Mutating a nanobody against ribosomal protein bS20

The starting design was a 121-residue nanobody set against a largely helical patch of small ribosomal subunit protein bS20 from an Acidobacteriota bacterium. All structures and outcomes here were computed, and none was tested experimentally.

Target: MANIKSAAKKARRDVKARLRNRGSRSSLKTQLKSFDALILSGNRAEALKLLPAIFGLVDRAQKTGLIHKNAANRKKSRLSIKVKKLK

Starting nanobody: QVQLQESGGGLEQPGGSLRLSCATSGVTSGIVVTGWYRQAPGKQRELVATFSSGGITNYADFVEGRFTISRDNAKNTVYLQMNGLRPEDTAVYYCHALRVDYRRGLIYNYWGQGTQVTVSS

Folding the sequences together gives this model.
Amino acid sequence: MANIKSAAKKARRDVKARLRNRGSRSSLKTQLKSFDALILSGNRAEALKLLPAIFGLVDRAQKTGLIHKNAANRKKSRLSIKVKKLK
Amino acid sequence: QVQLQESGGGLEQPGGSLRLSCATSGVTSGIVVTGWYRQAPGKQRELVATFSSGGITNYADFVEGRFTISRDNAKNTVYLQMNGLRPEDTAVYYCHALRVDYRRGLIYNYWGQGTQVTVSS
């Protein structure tokens, strides 16, 4: 039986779950933006060193349902190209 | 954890010079880029210059050779020598740092509170 108290608790839980997922995507987006800043600084050695960890971040986001497999693969491909273009 | 303290801003005449300083304190291991951004009233914040841990420097096109970024490792301080100042250089200048935590694979951004540079017309 869905009473007013039970319905309110479910609504609060649903909002909390949505905010948690949004926060996780913002953290991923922030991390990718920060990695782009590292690339922009021209530090090829540090970008190469960090690239496996950034791939791990994207892979974990895929596994937890934050992004689709095709989006994850595209992000990793584009990141590799950016790093390869550094001199 | 990481604190950035800017200094050296002020009022200058066109063609004048200023030297900005950014002292880094706290957990400084893993800082791989330190640099300067600026923001003029009503404009978006824009990159000015970066100094990477490998000694690599990068400058925005509008710098046109007038500014030089450098680092004193003993003082954990990055400098921006600003020569040939123009009225359009008027802005708040922010120190920025990227710190990498290799164990977590995370990049952390740190910002100073800013220092005002004003170039009178």

Numbering runs sequentially along each chain, not by an antibody scheme. The binder's CDR3 lay across the helices: Leu98 packed against target Ala37 and Leu38, Val100 against target Leu50, and Ile107 against target Ser34, Phe35 and Leu50. CDR1 and CDR2 met the target from Leu40 through the Gly42–Asn43 loop to Glu46, with CDR2 supplying hydrogen bonds. Each trial was made on, and compared with, the best design so far, called the reference.

1. Per the model, p.Gly105Lys probably raised affinity for the target. In CDR3, the glycine had only grazed target Gln31, Leu50, Ala53 and Ile54, whereas the lysine packed against Ala53, plausibly through its aliphatic stem. Binder Ile56 lost its packing on target Gly42, and binder Tyr102 on target Leu50. This variant became the reference.

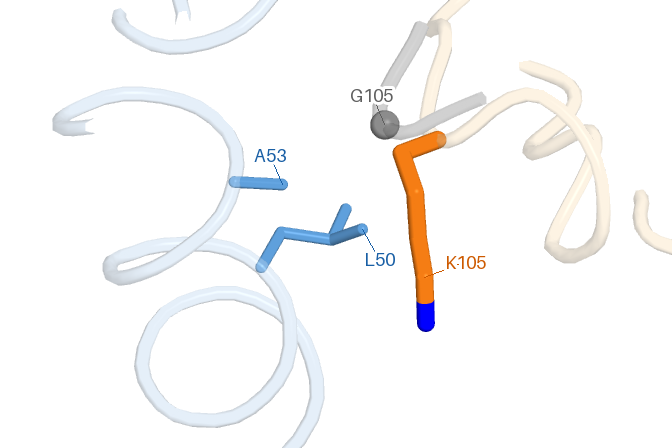
Binder p.Gly105Lys beside target Leu50 and Ala53, with the old residue gray, the new one orange and the target blue. In every panel, a dashed line is a polar contact in that particular model; the description keeps to bonds found in a majority of the models.

2. After p.Thr50Trp + p.Ser53Ala + p.Leu98Asn, the binder was predicted to hold the target far more loosely, and no reliable pose emerged. Binder Thr50 had packed on target Ser41, Ser53 had hydrogen-bonded to target Asn43, and Leu98 had covered target Ala37 and Leu38. Added bulk, a missing hydroxyl or an amide on a nonpolar patch could each have contributed. The reference stood.

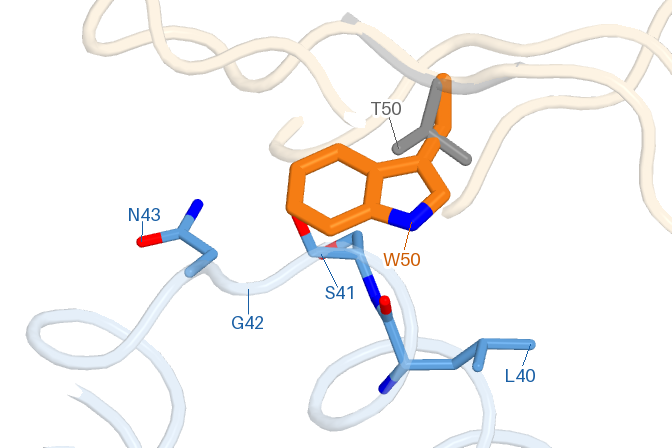
p.Thr50Trp laid onto the earlier pose, with target Leu40 to Asn43.

3. Applied to the reference, p.Arg104Gly + p.Asn109Gln yielded a tighter predicted binder. In CDR3, Arg104 had made no lasting contact, and the glycine brushed target Leu50 and Ala53. The longer Gln109 kept the hydrogen bond to target Ser34 and also packed against it. Binder Ser53 and Tyr102 lost hydrogen bonds to target Asn43 and Glu46, respectively. Both mutations were carried forward, their separate contributions unknown.

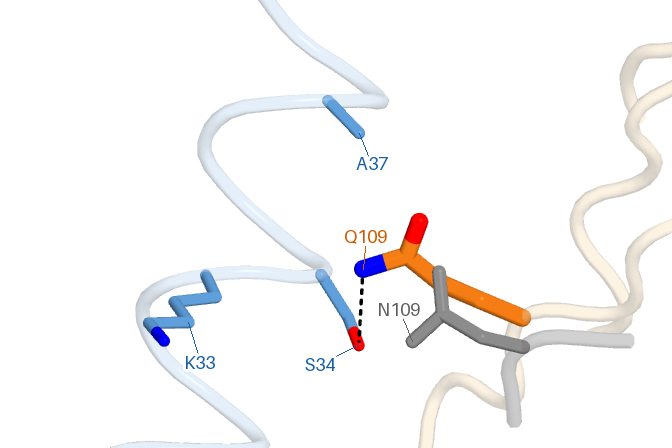
p.Asn109Gln with target Lys33, Ser34 and Ala37.

4. The computed effect of p.Ser52Arg + p.Asn58Ile was to destabilize the complex. In CDR2, Ser52 had packed on target Asn43; arginine did too, adding packing and a hydrogen bond at the backbone of target Gly42. Ile58, however, gave up the asparagine's hydrogen bond to the target Leu40 backbone and most of its contact with Ser41. This largely polar surface may have suited the smaller originals better, and both stayed.

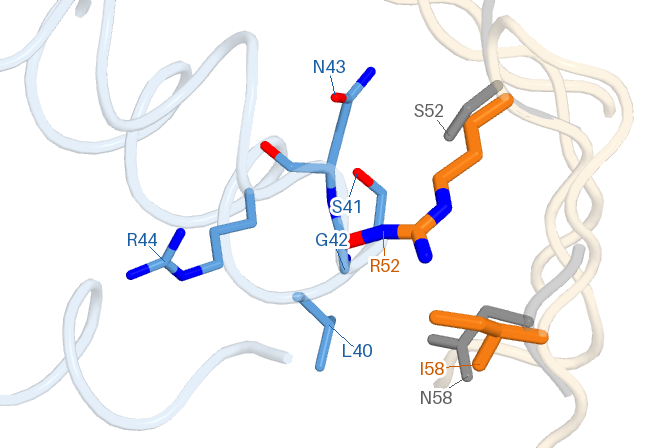
p.Ser52Arg + p.Asn58Ile with target Leu40 to Arg44.

5. The model suggested that p.Ser52Tyr + p.Leu106Val sharply lowered affinity, and it could not place the binder with confidence. Binder Ser52 had rested on target Asn43 and Leu106 on target Gln31. An aromatic ring may have crowded the target's loop, although the valine was not tested separately. Neither was kept.

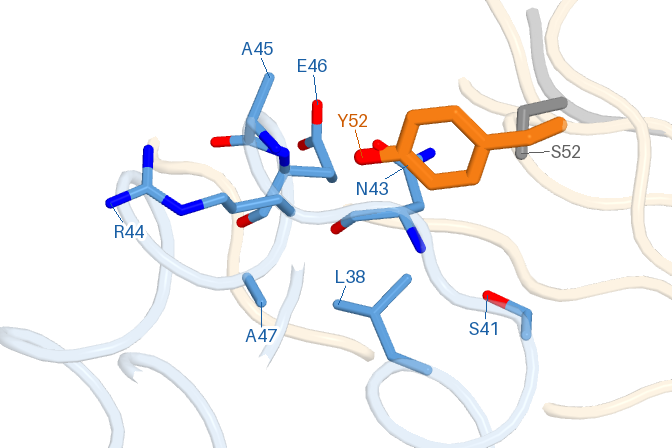
p.Ser52Tyr laid onto the earlier pose, with target Ser41, Asn43 and Glu46 among the nearby residues.

6. With p.Ser52Gln + p.Leu106Ser + p.Ile107Tyr, the predicted hold was far looser, again without a dependable pose. Besides changing the residues facing target Asn43 and Gln31, this replaced binder Ile107, whose backbone bonded to Gln31 while its side chain lay among target Ser34, Phe35 and Leu50. Tyrosine may have been too large there. The reference was unchanged.

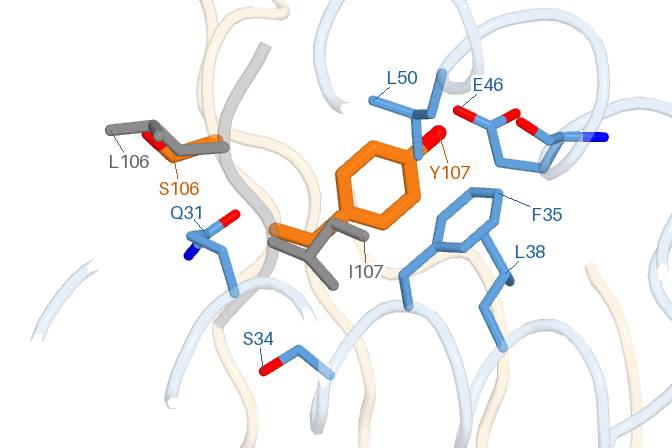
p.Ile107Tyr + p.Leu106Ser laid onto the earlier pose, with target Gln31, Ser34, Phe35 and Leu50.

7. Introducing p.His96Arg + p.Leu106Asn gave a much looser predicted binder. At the base of CDR3, arginine only skimmed target Ala37, as histidine had, while Asn106 retreated from packing on target Gln31 to a light touch. Binder Tyr102 actually gained contacts with target Glu46, Lys49 and Leu50, so the contacts did not account for so large a loss. The pair was dropped.

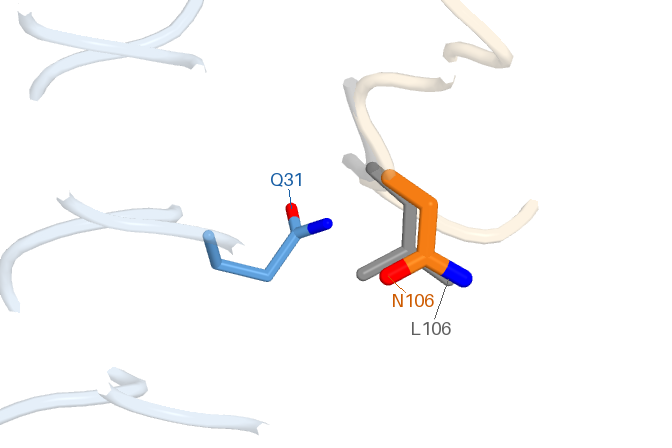
p.Leu106Asn with target Gln31.

8. In the prediction, p.Val33Thr + p.Ser52Asn + p.Leu98Ile stabilized the complex. In CDR1, Thr33 traded the valine's packing on target Ser41 for a hydrogen bond to target Asn43. Binder Asn52 still packed on Asn43 and added a bond to the Ser41 backbone, and binder Ser53 regained its bond to Asn43. Ile98 preserved the cover over target Ala37 and Leu38. Short polar side chains seemed to suit the loop, though no mutation was isolated. All three entered the reference.

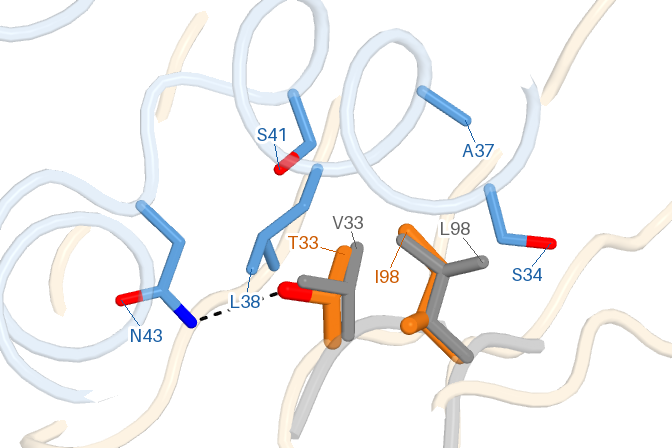
p.Leu98Ile + p.Val33Thr with target Ala37, Leu38, Ser41 and Asn43.

9. According to the model, p.Leu106Ser probably left affinity unaltered. Binder Leu106 by now only grazed target Gln31, and serine did the same, suggesting that this side chain contributed little here. At target Glu46, a hydrogen bond from binder Tyr102 appeared and packing from Val100 disappeared. Leucine was retained.

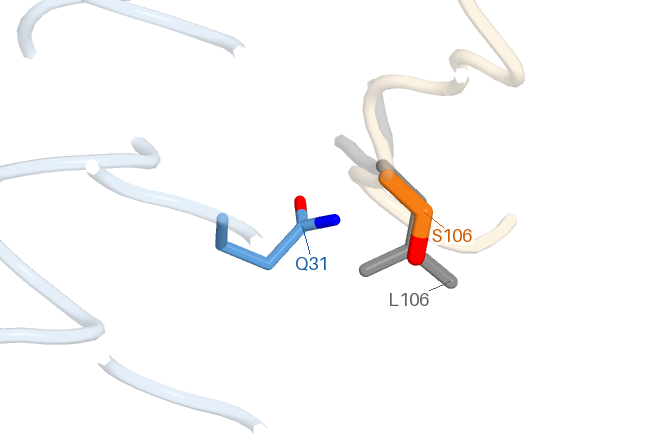
p.Leu106Ser with target Gln31.

10. After p.Val32Met + p.Asn58Lys, the modelled grip was far weaker. In CDR1, methionine still packed on target Glu46 but lost the valine's backbone hydrogen bond to target Asn43. Lys58 merely brushed target Ser41 and Gly42, where asparagine had bonded to the Ser41 backbone. Binder Asn52 and Ser53 lost their hydrogen bonds too, and Val100 its Glu46 contact, as if the longer side chains had unsettled the whole network. The reference stood.

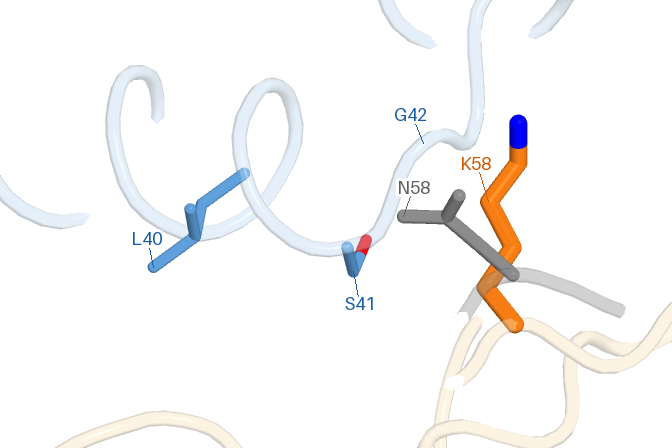
p.Asn58Lys with target Leu40, Ser41 and Gly42.

11. The combination p.Asn58Gln + p.Leu106Ala + p.Gln109Ile produced a far looser binder in the model. Gln58 bonded to the backbone of target Gly42 instead of Ser41, and Ala106 stayed marginal at target Gln31. Ile109 packed on target Ser34 but could not hydrogen-bond to it. Binder Thr33 gained a bond to Ser41, while Ser53 lost its bond to target Asn43. The altered polar pairings were a plausible cause, and nothing was carried forward.

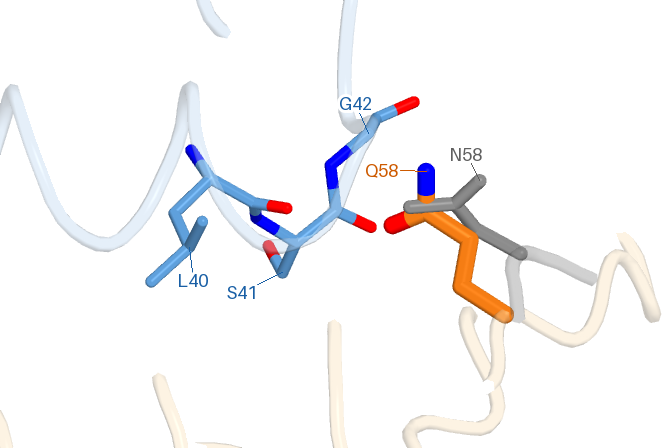
p.Asn58Gln with target Leu40, Ser41 and Gly42.

12. The predicted result of p.Asn58Ser + p.Lys105Trp was a complex of about the same stability. Ser58 lost the hydrogen bond to target Ser41, while Trp105 packed on target Leu50 and Ala53, which the lysine now only brushed. Binder Tyr102 also engaged target Glu46 and Lys49. Either these gains offset the loss, or a small residue at binder position 58 cost little. The reference was kept.

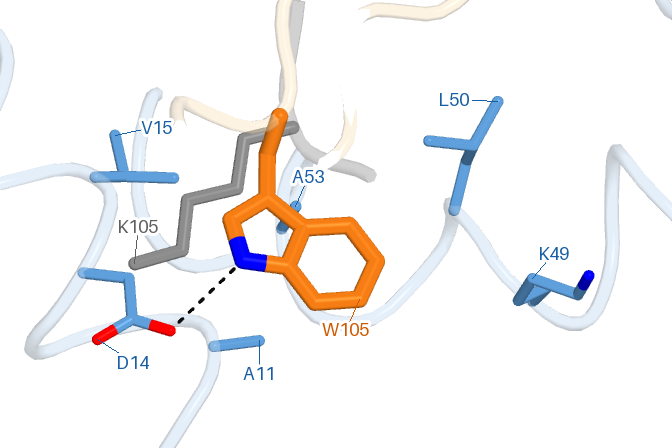
p.Lys105Trp, with the old binder laid onto the new pose, beside target Lys49, Leu50 and Ala53.

13. Per the model, p.Ile107Leu probably made no real difference to affinity. Leucine reproduced the backbone hydrogen bond to target Gln31 and the packing on target Ser34, Phe35 and Leu50. The site apparently accepted either branching pattern at this size. Isoleucine stayed.

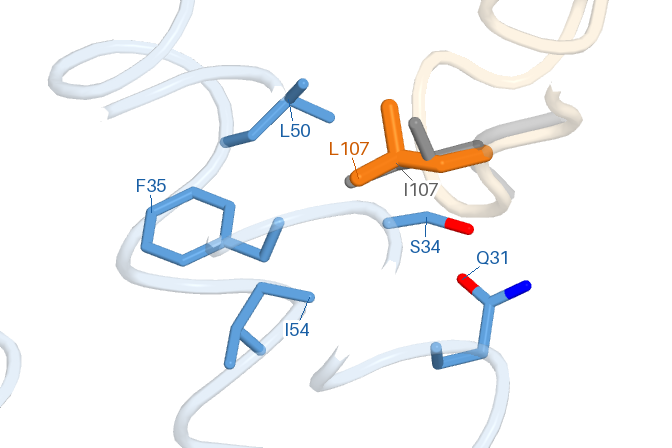
p.Ile107Leu with target Gln31, Ser34, Phe35, Leu50 and Ile54.

14. Carrying p.Asn52Leu + p.Val100Asn, the binder was expected to hold on far more loosely, and its placement became uncertain. Leucine could not supply Asn52's side-chain bonding to the target Ser41 backbone, and asparagine put an amide where Val100 had packed on target Glu46 and Leu50. Either polarity mismatch could have mattered. Both mutations were discarded.

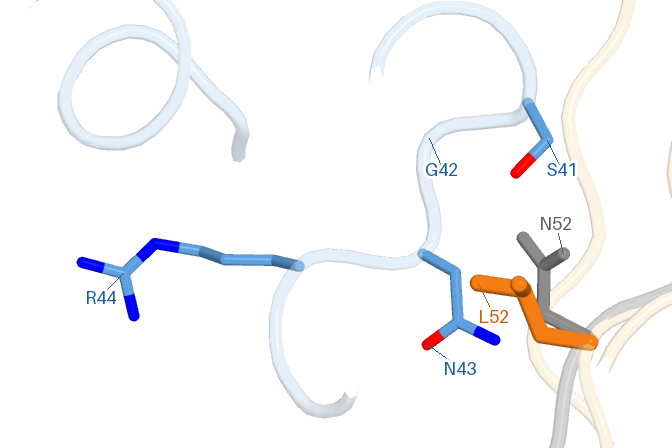
p.Asn52Leu laid onto the earlier pose, with target Ser41 to Arg44.

15. Applied together, p.Val32Tyr + p.Ser53Ala + p.Ile107Val yielded a much weaker predicted binder. Tyr32 and Ala53 made no persistent contact, forfeiting the hydrogen bonds to target Asn43 and the packing on target Glu46, and binder Asn52 also came away. The shorter Val107 kept target Gln31 and Ser34 but no longer packed on Phe35 or Leu50. Both the loop and helix contacts had eroded, and the reference stood.

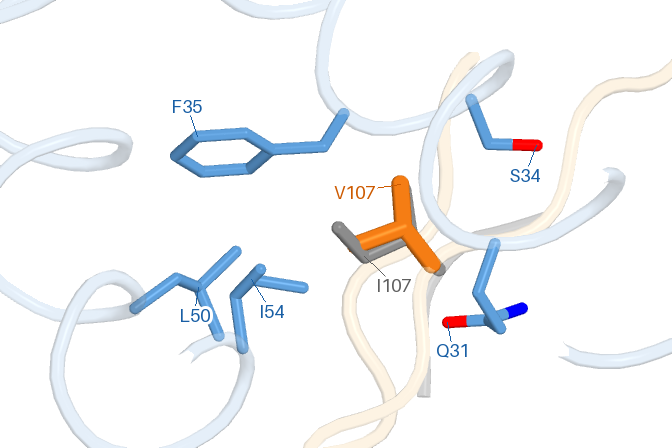
p.Ile107Val with target Gln31, Ser34, Phe35, Leu50 and Ile54.

16. In the calculation, p.Val100Ile + p.Gly104Asn + p.Leu106Phe left the complex essentially as stable as before. Ile100 matched the valine's packing on target Glu46 and Leu50, Asn104 lost the glycine's faint contacts, and Phe106 packed on target Gln31. Binder Thr33, Tyr102 and Lys105 also gained contacts, without net benefit. None of the mutations was adopted.

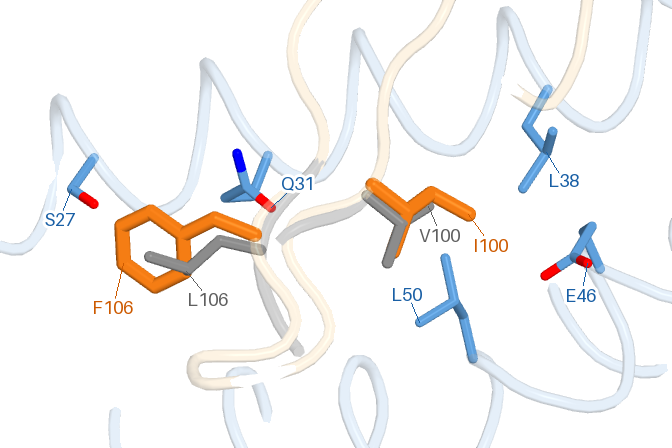
p.Val100Ile + p.Leu106Phe with target Gln31, Leu38, Glu46 and Leu50.

17. The model indicated that p.Thr50Asp + p.Asn52Lys + p.Ile98Val greatly lowered affinity. Binder positions 50 and 52 both lost hydrogen bonds to the target Ser41 backbone, the lysine bonding to target Gly42 instead. The smaller Val98 hardly reached target Ala37 and Leu38. Binder Val32 and Ser53 also released target Asn43. New bonds from binder Thr33 and Ile107 evidently did not compensate, and the reference was unchanged.

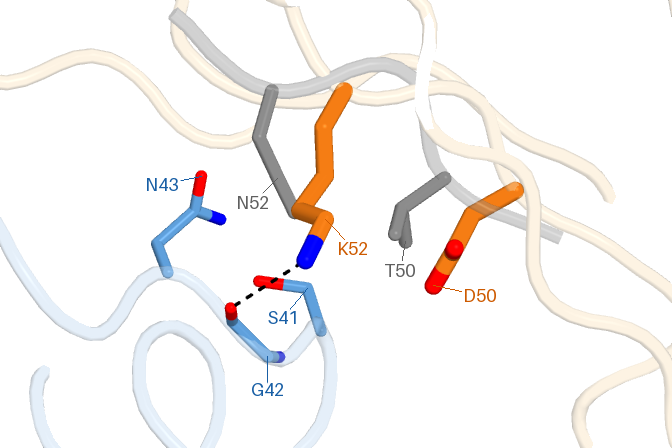
p.Asn52Lys + p.Thr50Asp with target Ser41, Gly42 and Asn43.

18. After p.Tyr102Arg + p.Arg103Glu + p.Gly104Arg, the binder was predicted to hold about as tightly as the reference. At the CDR3 tip, Tyr102 had lacked a stable contact. Arg102 formed a salt bridge with target Glu46 but sat near target Lys49, whose like charge may have cancelled the benefit. Glu103 and Arg104 made no lasting contact. The set was not kept.

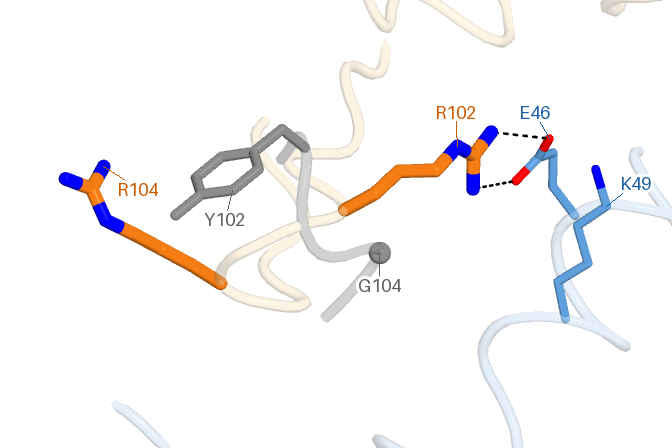
p.Tyr102Arg + p.Gly104Arg with target Glu46 and Lys49.

The best design overall came from trial 8 and carried p.Val33Thr + p.Ser52Asn + p.Leu98Ile + p.Arg104Gly + p.Gly105Lys + p.Asn109Gln. It was predicted to bind far better than the start, with a confidently modelled interface.

Final nanobody: QVQLQESGGGLEQPGGSLRLSCATSGVTSGIVTTGWYRQAPGKQRELVATFNSGGITNYADFVEGRFTISRDNAKNTVYLQMNGLRPEDTAVYYCHAIRVDYRGKLIYQYWGQGTQVTVSS

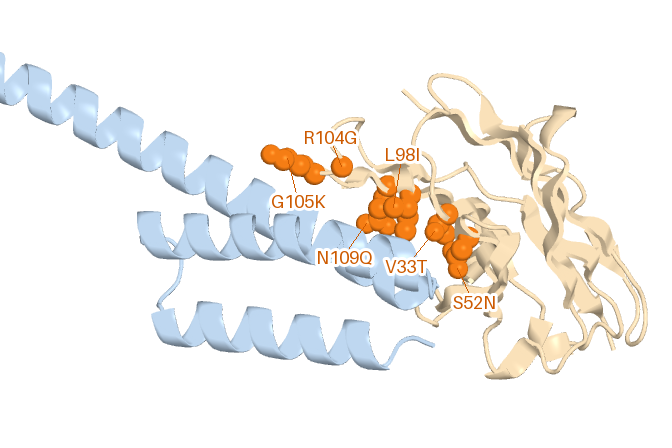
The final complex, with the target pale blue, the binder pale orange and the changed side chains as orange spheres.

On the target's helices, the predictions favored medium-sized aliphatic side chains from the binder: isoleucine or leucine at 98 and 107, and valine or isoleucine at 100, covering target Phe35, Ala37, Leu38 and Leu50. Binder Gln109 paired with target Ser34, and framework Tyr37 and Leu47 packed on target Leu40. Lysine was preferred to glycine at binder position 105, while positions 102 to 104 and 106 tolerated some variation.

Around target Ser41 to Asn43, the predictions favored short hydrogen-bonding side chains, namely binder Thr33, Thr50, Asn52, Ser53 and Asn58, with a compact Val32 alongside. They argued against long, charged or hydrophobic replacements at 50, 52 and 58, against enlarging 32, and against shrinking 98 or 107 or making 98 or 100 polar. Those cautions came from combined mutations, so no single substitution could be blamed.